An arginine on one of the target's helices sits among the binder's loops, its charged tip paired with an aspartate while bulkier side chains lean against it. The target is a DNA-binding PadR family transcriptional regulator from Mumia, and the binder is a 114-residue nanobody, numbered sequentially rather than by an antibody scheme.

Target sequence: MRTTEFDTPFGPRSGPKTRRRDHRGHGRGRGRGPGGPGFGPGGAPFGGPEFGAPGFGGRRRGGPRARRGDVLLAVLSVLGDEPTNGYGVIGAVAERTDGRWRPSPGSIYPVLRRLEEGDLVMSDEDGTFSLTESGRAFLADRADDVAKVWASTEPSSQAAEDLHSGIRKLARAARQVAEDGTDDQRARAAEALDEARKTLYGILAE

Starting binder: QVQLVESGGGLVQAGGSLRLSCAASGSIDSDGTMGWYRQAPGKQRELVAAIIYNMFINYADSVKGRFTLSRDNAKNTVYLQMNSLKPEDTAVYYCNVPSGGKYWGQGTQVTVSS

Predicted structure:
Amino acid sequence: MRTTEFDTPFGPRSGPKTRRRDHRGHGRGRGRGPGGPGFGPGGAPFGGPEFGAPGFGGRRRGGPRARRGDVLLAVLSVLGDEPTNGYGVIGAVAERTDGRWRPSPGSIYPVLRRLEEGDLVMSDEDGTFSLTESGRAFLADRADDVAKVWASTEPSSQAAEDLHSGIRKLARAARQVAEDGTDDQRARAAEALDEARKTLYGILAE
Amino acid sequence: QVQLVESGGGLVQAGGSLRLSCAASGSIDSDGTMGWYRQAPGKQRELVAAIIYNMFINYADSVKGRFTLSRDNAKNTVYLQMNSLKPEDTAVYYCNVPSGGKYWGQGTQVTVSS
């Protein structure tokens, strides 16, 4: 009986202990750590726990249940390629979708727990997840559904692709200002982002 | 806190059917995994069937096609319909609501005579 792998919310991770206490220094960003998704627990800094989830590009399934099914299938697909930890799953989803979909730890770890509870996934004491024999069979039986999940993250048009790419580039630039800038530079960047937001809403009103 | 009430076990002849039910009460995550495990004497507890996110069901290979798991979310109850029972199915069947890995039923005995 597997009873202990999910008794600790995020396993043995030390977690980001360096908070905003020492922001005076340059080049001290928390960014993407080696092997991690770059945001740590708590998700993306600019949009909440999940950025680029399936359906962001216009996928029509409706409801949280459909979205969870897509996350579940994506996780199984990633672990079918190779075993990894929860942050590794996040990174692999992001890499496979060219940054269009970066699930948060808050969405991924509950899915991993459910998959382990259902005997599709197992973990070791280091927090490495892998598919069980049942998990591999389950994934194989659903290959078409998995393909649809990955396909749903593709842009529907060149304009949609350009918009998604622009969002990613903007987020990267904003993160660099937040991590490496002075307080005056951060304030000016915040104004620029607010103006961009207003402009985008104006476009929808035309 | 979750409480589990299992029922439906008993003695049945090979080829027969039983329906197990597990009613859960307390703080239940409606999209949490629920399912059944079994343990035969001298063997390790094994998965029989689990429903994940109310969307996917994982069945053990040994029961596929004979057992059907269903869930009634309004009653917080899972059912295991067991058809074409074999003596190898003889075991104590445990309901599991593994939200946090903590909640098991007391078990219900299923005995299949040949």

That arginine is target R114, and its partner is binder D29. Nearby, the target offers charged R67, R68 and E117 and nonpolar L72, L73, L120 and F138. All structures and binding changes here come from computation, with nothing measured at the bench.

## Candidate 1: Y53L

Were the binder to take on Y53L in CDR2, the predicted result would be improved binding. Leucine keeps tyrosine's contacts with target R68, L72 and R114, giving up V111. The pose moves and binder D31 gains a salt bridge to R114, so the smaller side chain may let the loops settle better. Y53L is kept.

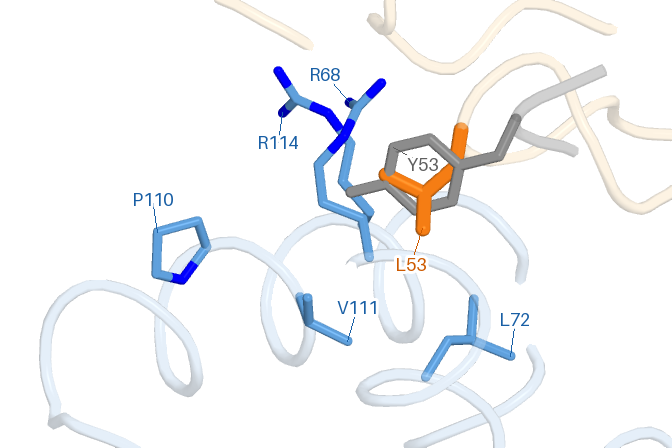
Y53L, with the old side chain gray, the new one orange, and target R68, L72, V111 and R114 blue. Here and below, any dashes link polar atoms that lie close in one sampled model; the text goes by what most predictions agree on, which may be fewer bonds.

## Candidate 2: T33V

For predicted binding, T33V in CDR1 is beneficial. Threonine hydrogen-bonds to target E117; valine loses that bond but rests against both E117 and R114. The carbon stems of these charged residues may suit a methyl group better than a hydroxyl. T33V is carried forward.

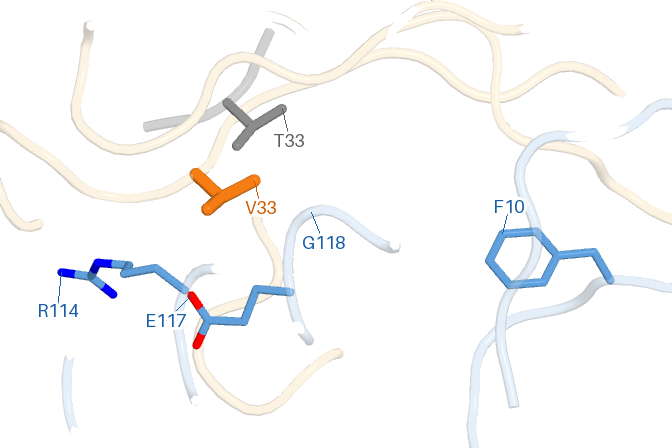
T33V beside target R114, E117 and G118.

## Candidate 3: K102R

If K102R is made in CDR3, binding is expected to be comparable. Lysine has no stable partner, while arginine, in an altered pose, lies against target R2, where repulsion may offset the added contact. The binder keeps lysine.

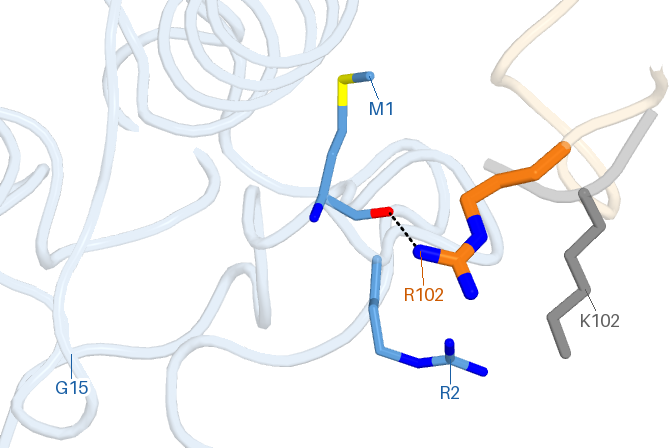
K102R with target M1, R2 and G15.

## Candidate 4: F56W, I57D, N58I, G100W

With F56W, I57D and N58I in CDR2 and G100W in CDR3, the binder is predicted to bind less strongly. W56 meets the same target residues as phenylalanine, D57 stays peripheral, and W100 finds no lasting partner. I58 retains target L120 and adds F138, but cannot make asparagine's hydrogen bond to the G118 backbone.

As the binder repositions, its D29 also loses the salt bridge to target R114. These polar losses may explain the decline, though no single substitution can be blamed. None is kept.

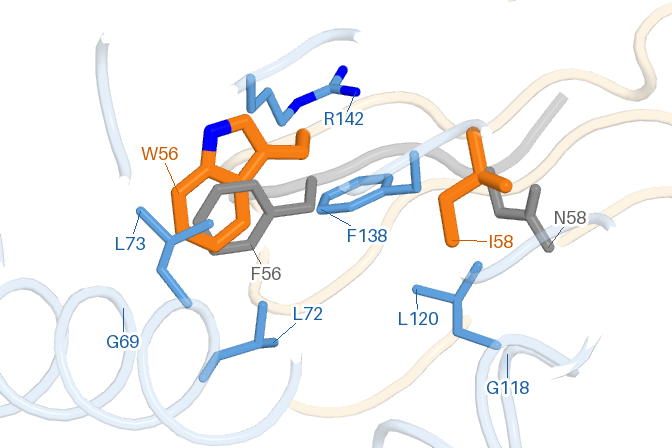
F56W and N58I among target L72, L73, G118, L120 and F138.

## Candidate 5: S99Q

The S99Q variant, set against the best design so far, is modelled as an equivalent binder. The pose changes, and this CDR3 position goes from having no regular partner to grazing target E117, apparently too little to matter. Serine stays.

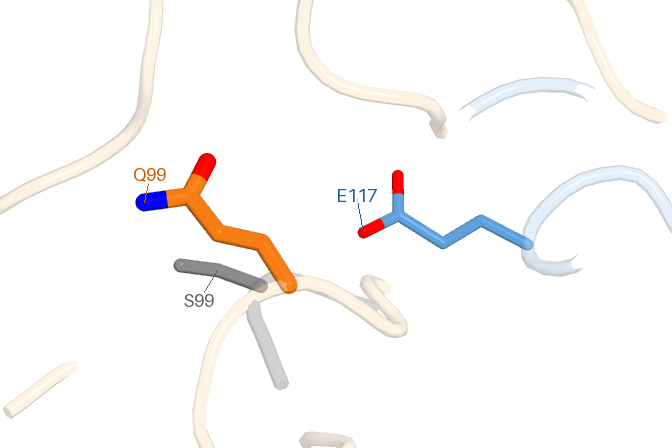
S99Q near target E117.

## Candidate 6: G101V

In the model, G101V in CDR3 greatly impairs recognition of the target. Neither residue holds a target contact, yet the binder moves, losing its D31 salt bridge to target R114 and its P98 contact with target E117. The effect seems indirect, perhaps because branched valine distorts the loop. It is discarded.

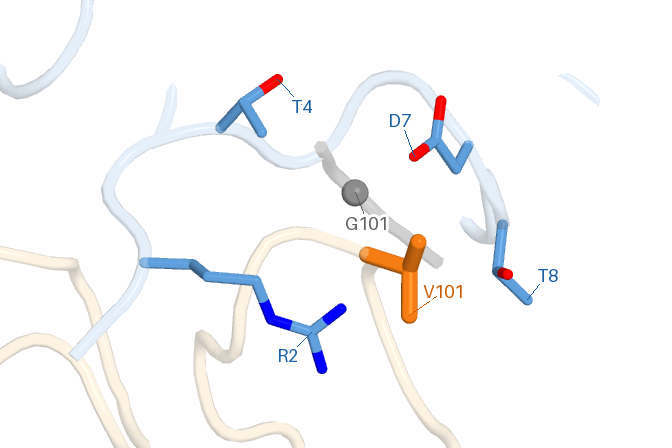
G101V with target R2, T4, D7 and T8, the old binder overlaid on the new pose.

## Candidate 7: G32A, M55E, S99Q, K102R

Were the binder to adopt G32A, M55E, S99Q and K102R together, computed binding would improve. In CDR2, methionine's contacts with target R65 and G69 give way to a glutamate salt bridge with R67, and the pose adjusts. A32 in CDR1 skims target R114 as glycine does, while Q99 and R102 brush target E117.

Pairing an acid with this arginine-rich stretch is a plausible cause, especially as S99Q and K102R are each neutral alone, but M55E is not tested by itself. All four are kept.

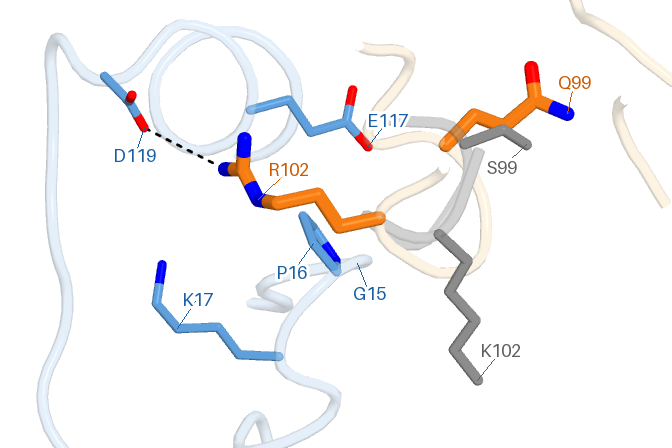
K102R and S99Q with target K17, E117 and D119.

## Candidate 8: I57P

For modelled binding, I57P in CDR2 is harmful. Isoleucine lightly touches target F138 and R142; with proline, the backbone hydrogen-bonds to R142. However, binder N58 now meets target F138 and loses both its G118 hydrogen bond and its L120 contact. Proline's rigidity may displace this neighbour, and isoleucine is retained.

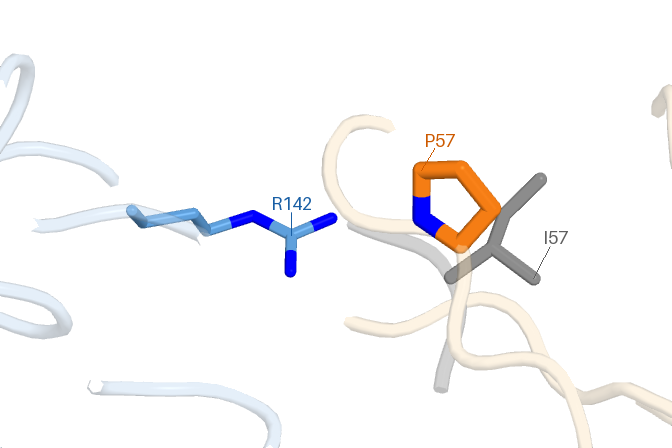
I57P beside target R142.

## Candidate 9: G101A

If G101A is made, predicted binding stays about level. Alanine, like glycine, forms no persistent target contact, and the loop seems to have room for a methyl group. The substitution is not adopted.

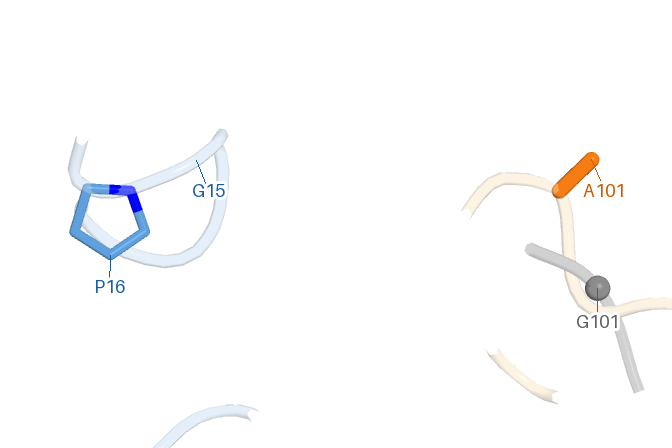
G101A with target G15 and P16.

## Candidate 10: V33T, N54G, E55I, Q99S

Given V33T, N54G, E55I and Q99S, the binder is expected to bind far less strongly. T33 regains its hydrogen bond to target E117 but no longer leans on R114, and I55 trades the salt bridge with target R67 for contact with R65. Position 54 remains unengaged, S99 only grazes the target, and the pose changes.

Undoing the favorable T33V and removing a charge pair probably both contribute, though their shares cannot be separated. The set is dropped.

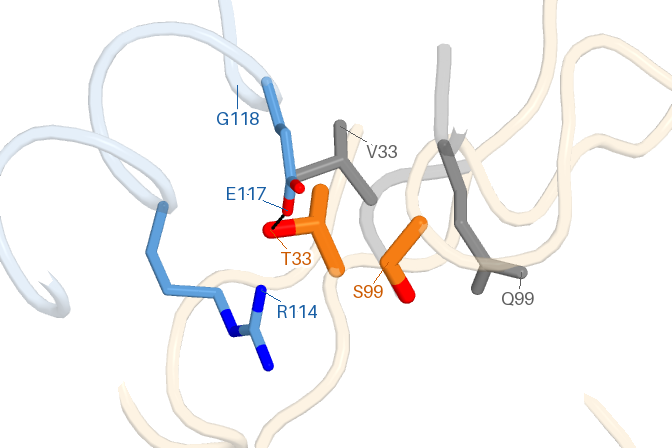
V33T and Q99S with target R114, E117 and G118.

## Candidate 11: G100S

The G100S variant is predicted to match the best design so far. Neither glycine nor serine engages the target from this CDR3 position, and glycine stays.

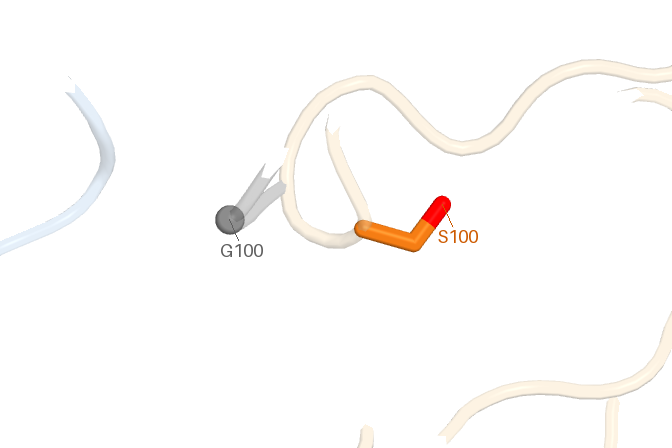
G100S, with no target residue near enough to draw.

## Candidate 12: R102N

According to the model, R102N probably leaves recognition intact. The pose moves and arginine's faint contact with target E117 disappears, suggesting that it contributes little. R102N is not taken up.

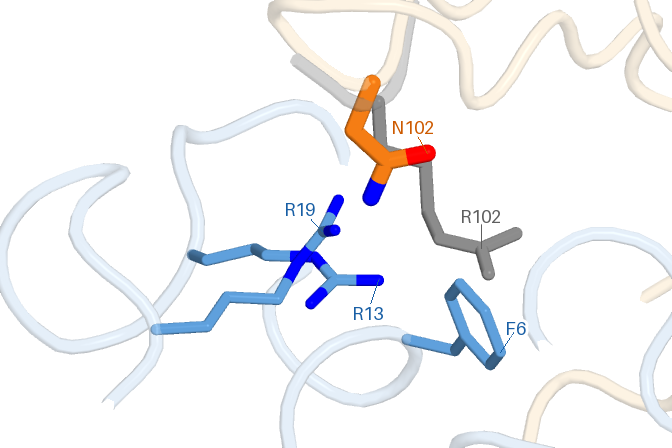
R102N with target F6, R13 and R19, the old binder overlaid on the new pose.

## Candidate 13: I52R

Were the binder to take on I52R in CDR2, the predicted result would be a large loss of binding. Isoleucine nestles against target R114, G118 and L120. The arginine variant cannot be placed reliably, so its contacts are unknown, but a long cation presumably fits poorly between a leucine and another arginine. Isoleucine stays.

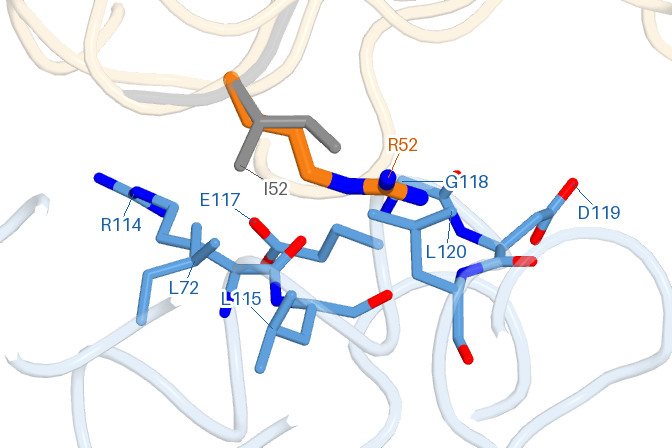
I52R overlaid on the earlier design's pose, among target L72, R114, G118 and L120.

## Candidate 14: R102V

For computed binding, R102V is inconsequential. Valine gives up the glancing contact with target E117, again implying that a positive charge is dispensable here. The design is left unchanged.

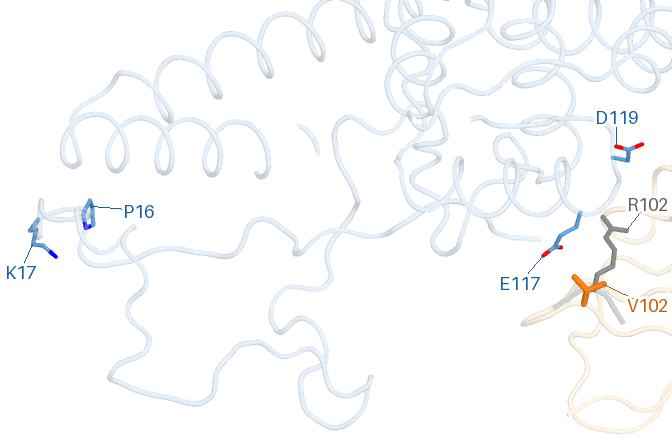
R102V with target P16, K17, E117 and D119.

## Candidate 15: V33Y, L53F, E55W, I57Q

If V33Y, L53F, E55W and I57Q are made, binding is expected to be much poorer. Y33 exchanges target R114 for G118, F53 adds target V111, and W55 lies against target R65 and G69 without the R67 salt bridge. The Q57 backbone hydrogen-bonds to target R142.

In the resulting pose, binder I52 loses target G118, and binder N58 loses both G118 and L120. The added rings may crowd the interface, but no substitution is isolated. All are rejected.

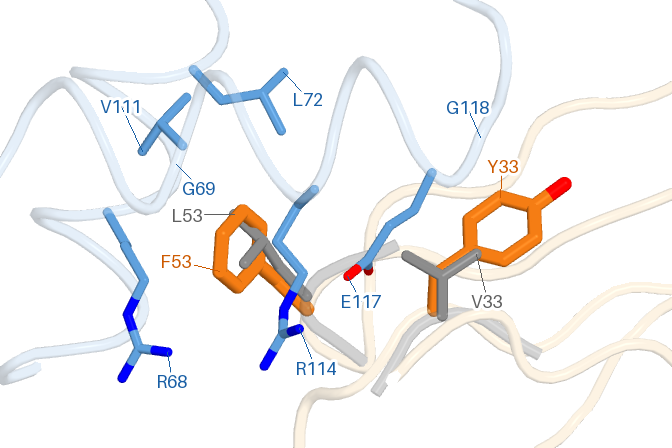
L53F and V33Y among target R68, L72, V111, R114 and E117.

## Candidate 16: G101S

With G101S, the binder is predicted to bind about as strongly. Serine is no more engaged than glycine, and although binder framework residue L47 picks up target D119, no benefit shows. Glycine is retained.

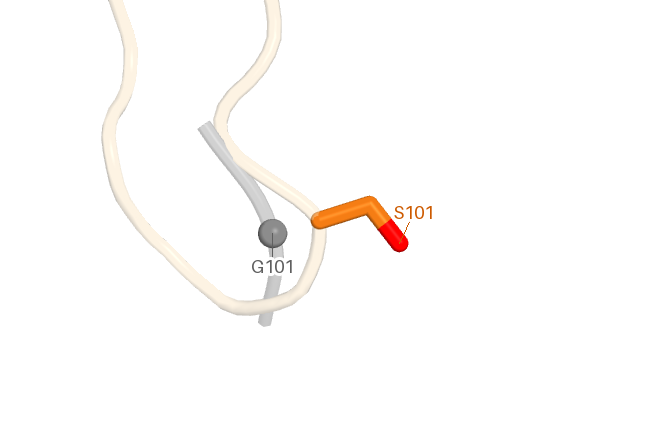
G101S, the old binder overlaid on the new pose, with no target residue in drawing range.

## Candidate 17: R102S

The R102S variant is modelled as equivalent to the best design so far. Serine lacks arginine's slight touch on target E117, at no apparent cost. It is not carried forward.

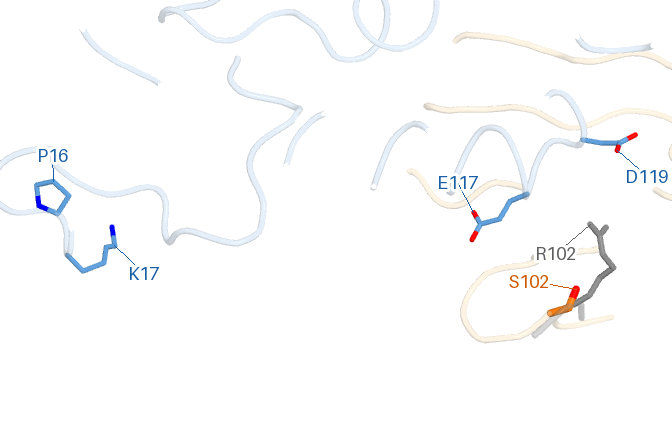
R102S with target P16, K17, E117 and D119.

## The resulting design

The best design overall is candidate 7, carrying G32A, T33V, Y53L, M55E, S99Q and K102R. It is predicted to bind far better than the starting binder, and its interface is modelled with confidence.

Final binder: QVQLVESGGGLVQAGGSLRLSCAASGSIDSDAVMGWYRQAPGKQRELVAAIILNEFINYADSVKGRFTLSRDNAKNTVYLQMNSLKPEDTAVYYCNVPQGGRYWGQGTQVTVSS

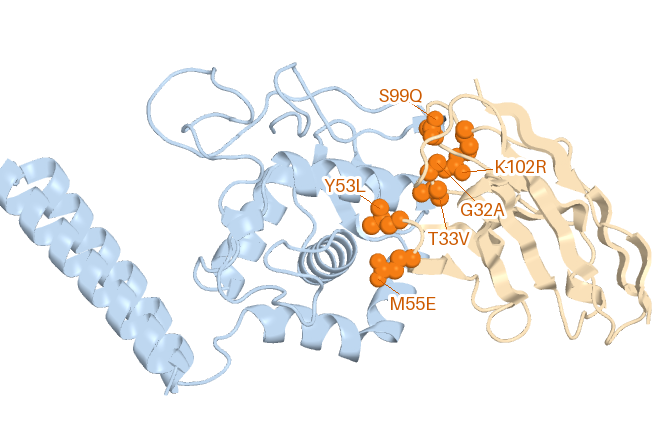
The final complex, with the target pale blue, the binder pale orange, and side chains that differ from the start as orange spheres.

The predictions favor a binder that meets this target's arginines with acids: D29 for R114, D31 for R68 and R114, and probably E55 for R67. Around target R114 they favor aliphatic side chains of modest size, namely binder V33, I52 and L53. Binder F56 covers the target's L72, L73 and F138 patch, while binder N58 supplies an amide for the G118 backbone, a bond whose loss accompanies several poorer candidates. Binder P98 against target E117 and a salt bridge from framework K64 to target D141 complete the interface.

The predictions argue against arginine at binder position 52, proline at 57 and valine at 101, where alanine and serine are tolerated. Aromatic rings at 33, 53 and 55 together also look unfavorable. The single substitutions tried at 99, 100 and 102 change little, so the modelled preferences lie mainly in CDR1 and CDR2.